# Side-chain replacements in a minibinder against a cupin barrel protein

Target, the Cupin 2 conserved barrel domain-containing protein from Actinomycetota (possibly one domain of it): METKDLRDLVRFAEEGPRHGTVFESAHLWSEVVCLDRAQELGPIADPDSDGLCLLLAGQVAVQVGRGRRRLGQWGTVLVPAGSELTIRNASIEPAVILLVAAPPPTPRPISE

Starting minibinder, 84 residues: SERQEALNDLKSLAVLILLGADPEKAERRFRAIAERFKGEDRRIVEGFFREYEELVRAGASPEEYEEFARRLLAAISALEEASR

The site centred on target Val10, Phe12 and Pro94, a nonpolar patch flanked by Ala57 and the charged Arg7, Glu14, Asp36, Arg37 and Glu93. The binder approached it mainly through helices 1 and 4. All structures and binding outcomes described here were predicted by computation, and none came from an assay. Each candidate was made from, and compared with, the best design at that point, called the parent.

## The patch around target Val10, Phe12 and Ala57

The binder bearing V15L+E81N was predicted to engage the target far less tightly than the parent. Binder Val15, in helix 1, had rested against target Val10, Phe12 and Pro94, while binder Glu81, in helix 4, had formed a salt bridge with target Arg37. The candidate could not be placed reliably on the target, so crowding by leucine and loss of the charge pair remained only possible causes.

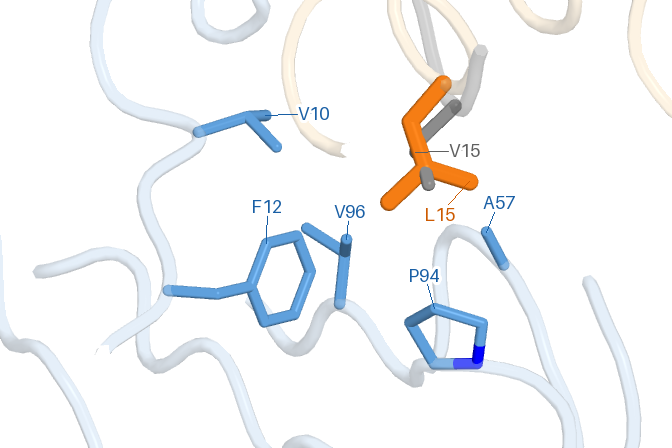
V15L beside target Val10, Phe12 and Pro94, with the old side chain gray, the new one orange and target residues blue. These views use one predicted model apiece and draw its polar contacts as dashes; the text follows the consensus of the predictions, so the two can differ.

After L19M+L73K, the binder showed a large loss in predicted affinity. In the parent, Leu19 of helix 1 touched target Ala57 and Leu73 of helix 4 touched target Pro94. No dependable bound arrangement emerged, though a charged lysine would plausibly be a poor partner for a proline ring.

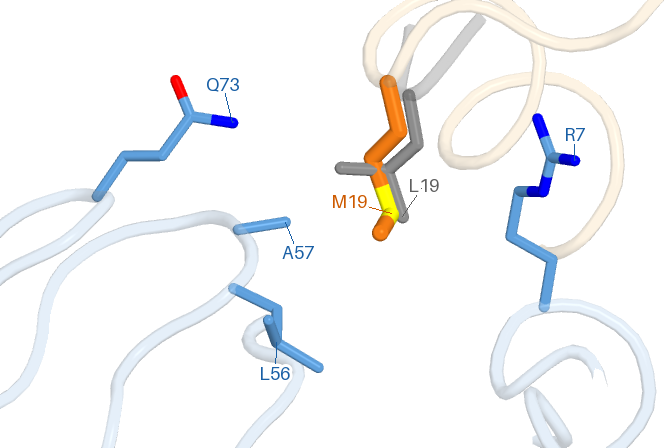
L19M with target Arg7, Leu56, Ala57 and Gln73.

In the next candidate, S12A raised predicted binding. Binder Ser12, in helix 1, had hydrogen-bonded to the backbone of target Val10, whereas alanine packed against target Val10 and Phe12. Because the replacement stood alone, it suggested that a small nonpolar contact suited this spot better than a hydroxyl, which is costly to remove from water. This candidate became the parent.

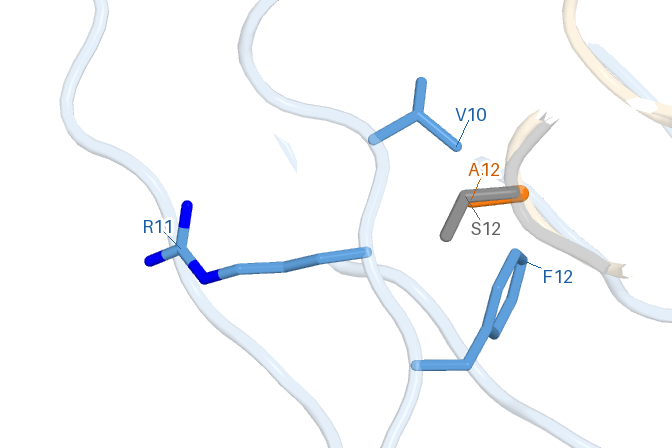
S12A with target Val10, Arg11 and Phe12.

For L19Q+E81S, computed affinity was much lower than the parent's. Binder Gln19 stayed against target Ala57 and added hydrogen bonds to target Gln73 and the Leu56 backbone. However, binder Ser81 only grazed target Arg37, ending the salt bridge, and binder Gly20 lost its backbone hydrogen bond to target Arg7. The new polar contacts apparently did not repay these losses.

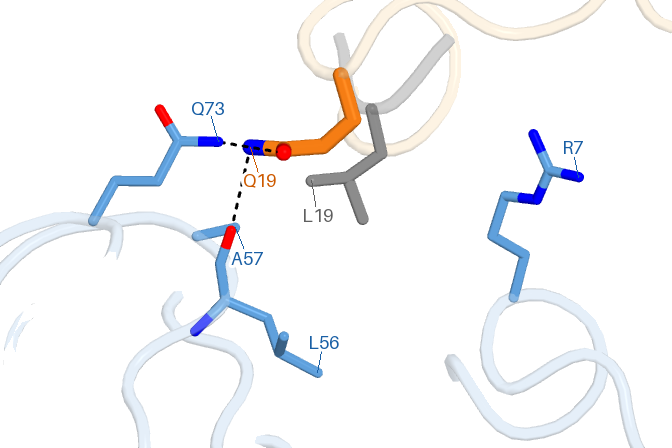
L19Q with target Arg7, Leu56, Ala57 and Gln73.

## The charged rim and positions beyond it

N8F+R70H left the design a stronger predicted binder. In helix 1, binder Asn8 had touched target Phe12 and hydrogen-bonded to Glu14, whereas phenylalanine lay across target Phe12, Ala13 and Glu14. In helix 4, binder His70 made a hydrogen bond to target Glu93 in place of arginine's salt bridge. Binder Leu19 also gained packing and a backbone hydrogen bond with target Arg7, and binder Leu73 reached target Glu93. The broader aromatic contact may have helped, but neither replacement was tested alone. Both were carried forward.

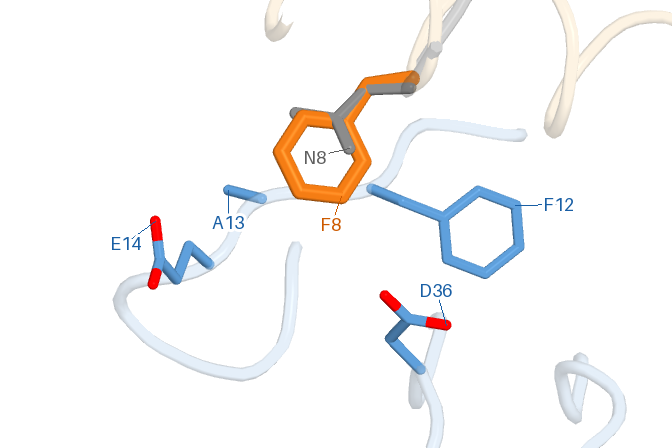
N8F with target Phe12, Ala13, Glu14 and Asp36.

With F8D+A12G included, the binder was expected to underperform the new parent. Binder Asp8 still touched target Phe12 but gave up Ala13 and Glu14, and it brought a negative charge near target Asp36. Binder Gly12 scarcely reached target Val10 and Phe12. Although binder Gln4 gained contact with target Glu14, the binder Leu19 backbone lost its bond to target Arg7. Thinner packing and repulsion were both plausible causes.

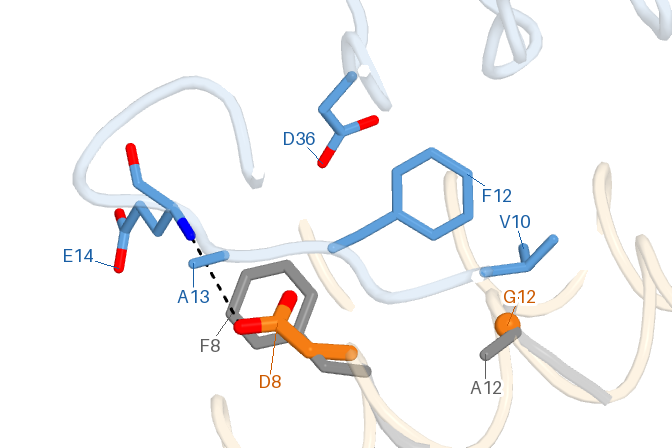
F8D+A12G with target Val10, Phe12, Ala13, Glu14 and Asp36.

The candidate carrying A21P+E67D was modelled as binding less tightly than the parent. Binder position 21, in the loop after helix 1, only brushed target Arg7 as either residue, and binder position 67, in helix 4, had no lasting contact. The hydrogen bond from the binder Leu19 backbone to target Arg7 disappeared, perhaps because proline constrained the nearby loop.

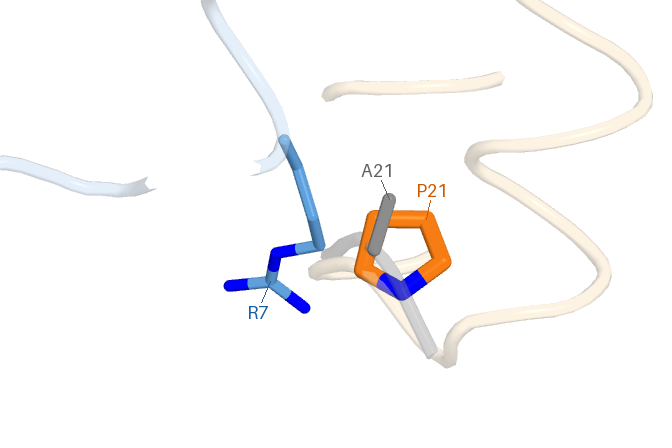
A21P with target Arg7.

After F8Y+K11M, predicted affinity fell below the parent's. Binder Tyr8 kept the phenylalanine's contacts and added packing and a hydrogen bond with target Asp36. Binder Met11, in helix 1, lay against target Phe12, Asp36 and Pro94 as lysine had, but could not form the salt bridge to Asp36. A neutral hydrogen bond may have been an inadequate substitute for that charge pair.

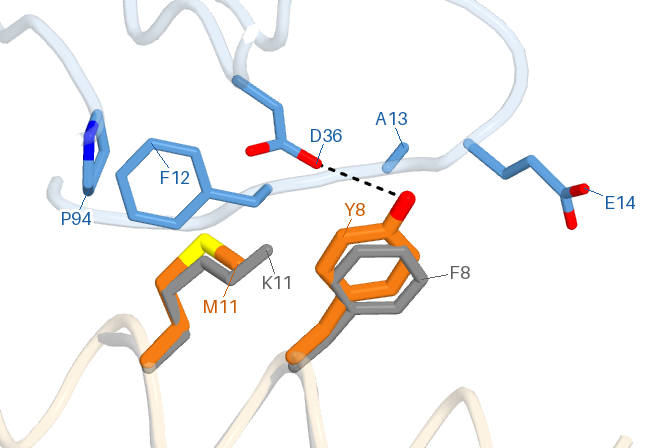
F8Y+K11M with target Phe12, Ala13, Glu14, Asp36 and Pro94.

P62S kept predicted binding about steady. Neither proline nor serine at this position in binder helix 4 made persistent contact with the target, and the parent was retained.

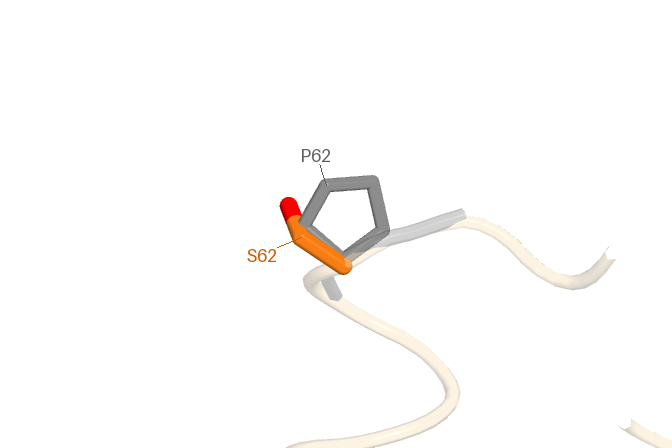
P62S, with no target residue near enough to be drawn.

For F8W+L73Y, modelled affinity was far lower than the parent's. Binder Trp8 still covered target Phe12, Ala13 and Glu14, and binder Tyr73 still met target Glu93 and Pro94. The binder Leu19 backbone lost its hydrogen bond to target Arg7. The larger rings may have shifted the binder, but the contacts did not account well for so large a drop.

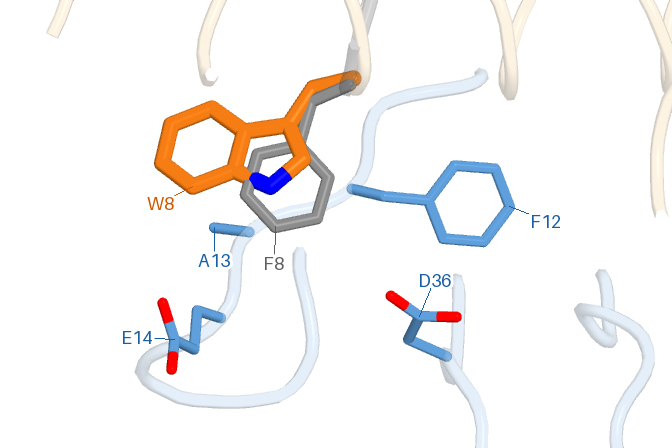
F8W with target Phe12, Ala13, Glu14 and Asp36.

K11T+H70S made the design a much weaker binder in the predictions. Binder Thr11 retained target Phe12 and Pro94 but no longer reached Asp36. Binder Ser70 lost histidine's hydrogen bond to target Glu93, and binder Leu73 also lost touch with that residue. The shorter side chains thus seemed to loosen the hold on the target's acidic rim.

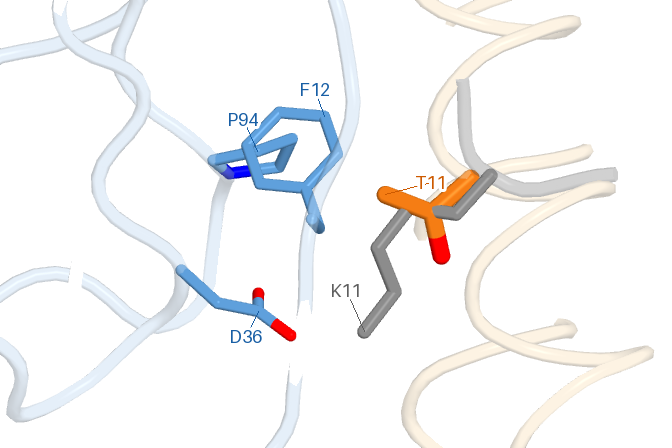
K11T with target Phe12, Asp36 and Pro94.

As long as it carried F8W+G20D, the binder was expected to trail the parent. Binder Trp8 touched target Ala13 and Glu14 but no longer Phe12. In the binder loop, Asp20 preserved glycine's backbone hydrogen bond to target Arg7 without adding a salt bridge. The cost could have come from the lost aromatic contact or from reduced backbone freedom in the loop.

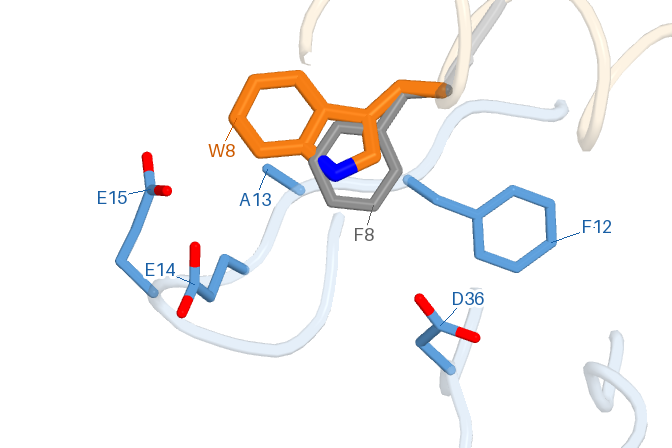
F8W with target Phe12, Ala13, Glu14, Glu15 and Asp36.

The binder bearing K38R was predicted to engage the target about as tightly as the parent. This binder loop position kept its positive charge and had no stable target contact before or after. The replacement was not adopted.

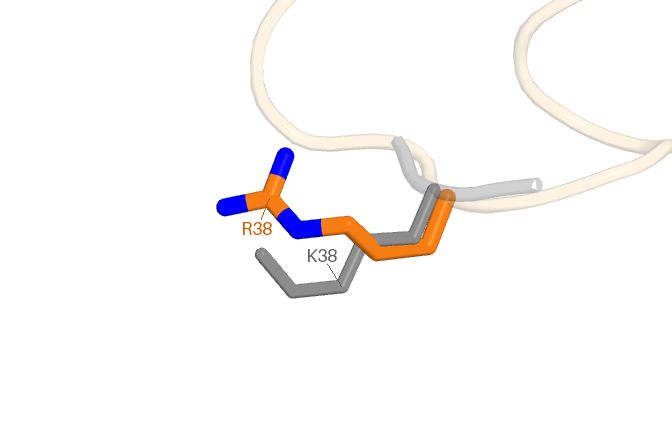
K38R, with no target residue within drawing distance.

After A32R, computed affinity was roughly level with the parent's. Even the long arginine found no steady partner on the target from this position in binder helix 2, and the parent again stayed unchanged.

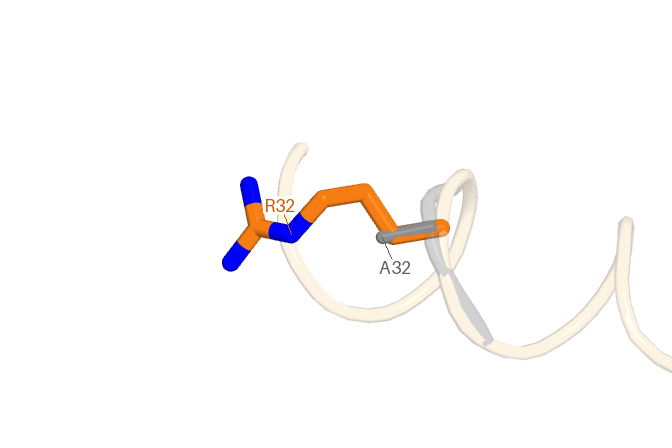
A32R, with no target residue close enough to appear.

## The helix 1 face from target Asp36 to Arg7

K11M+G20L sharply lowered predicted binding. Binder Met11 again preserved the packing but not the salt bridge to target Asp36, while binder Leu20 kept the backbone hydrogen bond to target Arg7. The drop exceeded that for F8Y+K11M, so leucine may have strained the loop, or tyrosine may have cushioned the earlier loss.

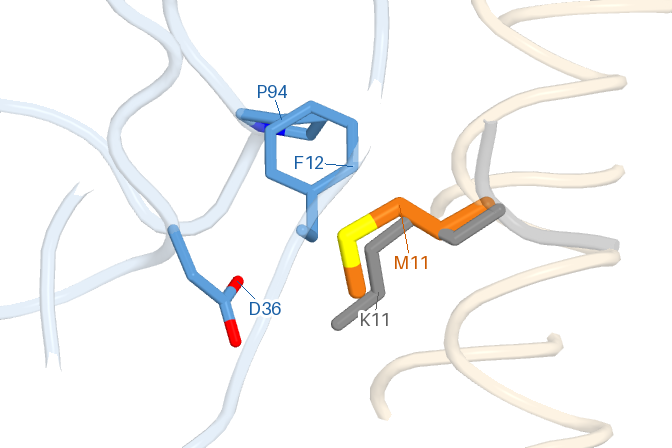
K11M with target Phe12, Asp36 and Pro94.

For F8W+K11H, predicted affinity was far below the parent's. Binder Phe8 and Lys11 had both rested on target Phe12, with the lysine also paired to target Asp36. The candidate gave no trustworthy complex to inspect. Histidine, being shorter than lysine and mostly neutral, would be unlikely to sustain that pairing.

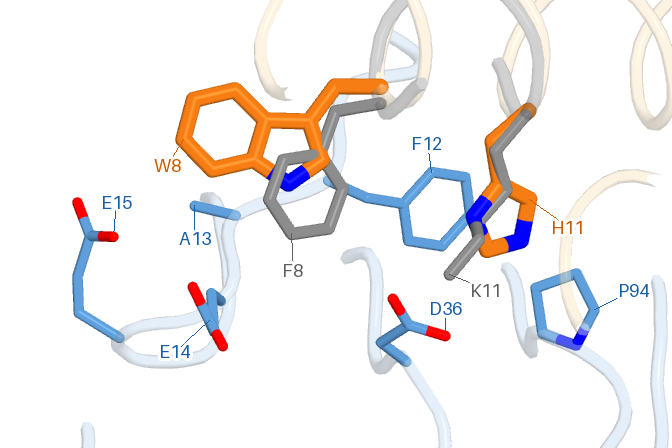
F8W+K11H with target Phe12, Ala13, Glu14, Asp36 and Pro94.

L16Q+E46D yielded a stronger predicted binder. In helix 1, binder Leu16 had packed against target Arg7 and Val10. Glutamine gave up Val10 but stayed against Arg7 and hydrogen-bonded to its backbone. Binder position 46, in helix 3, had no sustained target contact as either acid. The new hydrogen bond was the more evident explanation, although the replacements were not separated. This candidate became the parent.

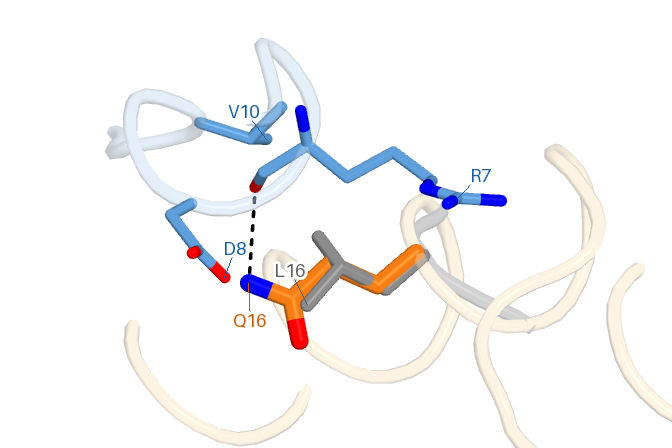
L16Q with target Arg7, Asp8 and Val10.

With V15M+L73Y present, the binder was expected to fall far short of that parent. Binder Met15 kept target Val10 and Pro94 and reached Ala57 and Val96, but lost Phe12. Binder Tyr73 stayed on target Pro94 and exchanged packing on Glu93 for a hydrogen bond to the target Ile92 backbone. Larger side chains apparently fitted this region poorly despite finding new partners.

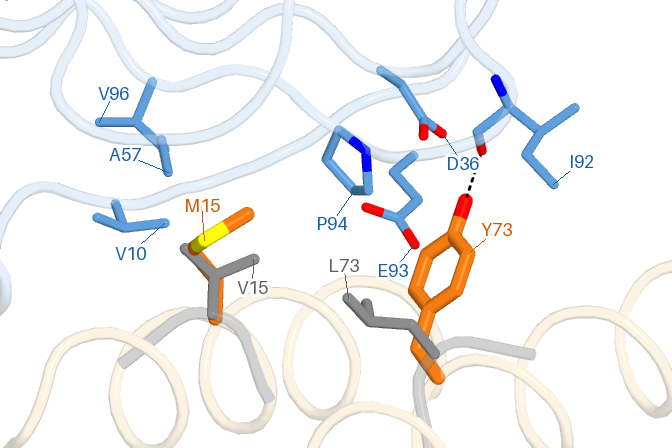
V15M+L73Y with target Val10, Ala57, Ile92, Glu93, Pro94 and Val96.

## The interface as a whole

The best design overall carried N8F+S12A+L16Q+E46D+R70H. It was predicted to bind far better than the starting design, and its interface was modelled with confidence.

Final sequence: SERQEALFDLKALAVQILLGADPEKAERRFRAIAERFKGEDRRIVDGFFREYEELVRAGASPEEYEEFAHRLLAAISALEEASR

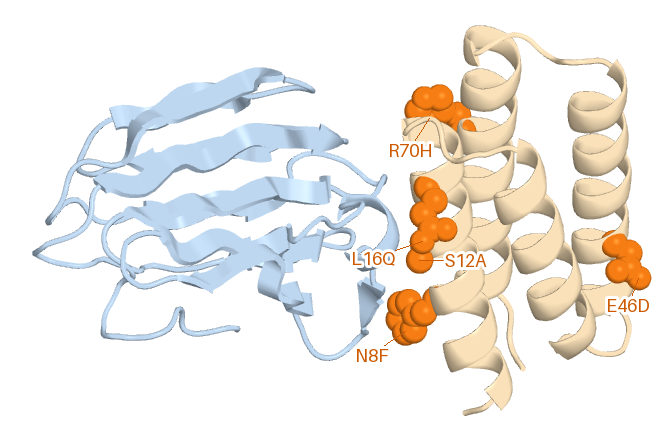
The whole final complex, with the target pale blue, the binder pale orange and side chains that differ from the start as orange spheres.

The predictions favored a closely fitted nonpolar face on binder helix 1: phenylalanine at 8, alanine at 12 and valine at 15, all meeting target Phe12. Binder Leu19 and Leu73 extended this packing to target Ala57 and Pro94, respectively. Among the retained replacements, only S12A was tested alone.

Around that face, the favored design paired binder Lys11 with target Asp36, and every candidate lacking this lysine fared worse, though each had a second replacement. Binder Gln16 and the backbone of Leu19 and Gly20 hydrogen-bonded to target Arg7, while binder His70 and Glu81 engaged target Glu93 and Arg37, respectively. In the final complex, binder Lys25 and Arg29 also formed salt bridges with target Asp8, and binder Gln4 hydrogen-bonded to target Glu14, but these positions were never varied.

Within the combinations tried, the predictions disfavored larger side chains at binder positions 15 and 73; tryptophan, tyrosine or aspartate at 8; glycine at 12; changes at 19 to 21; serine at 70; and loss of charge at 11 or 81. Single replacements away from the site made little difference. Overall, the target appeared to favor snug packing with its Asp36 and Arg7 contacts intact, and extra hydrogen bonds did not reliably make up for losing either.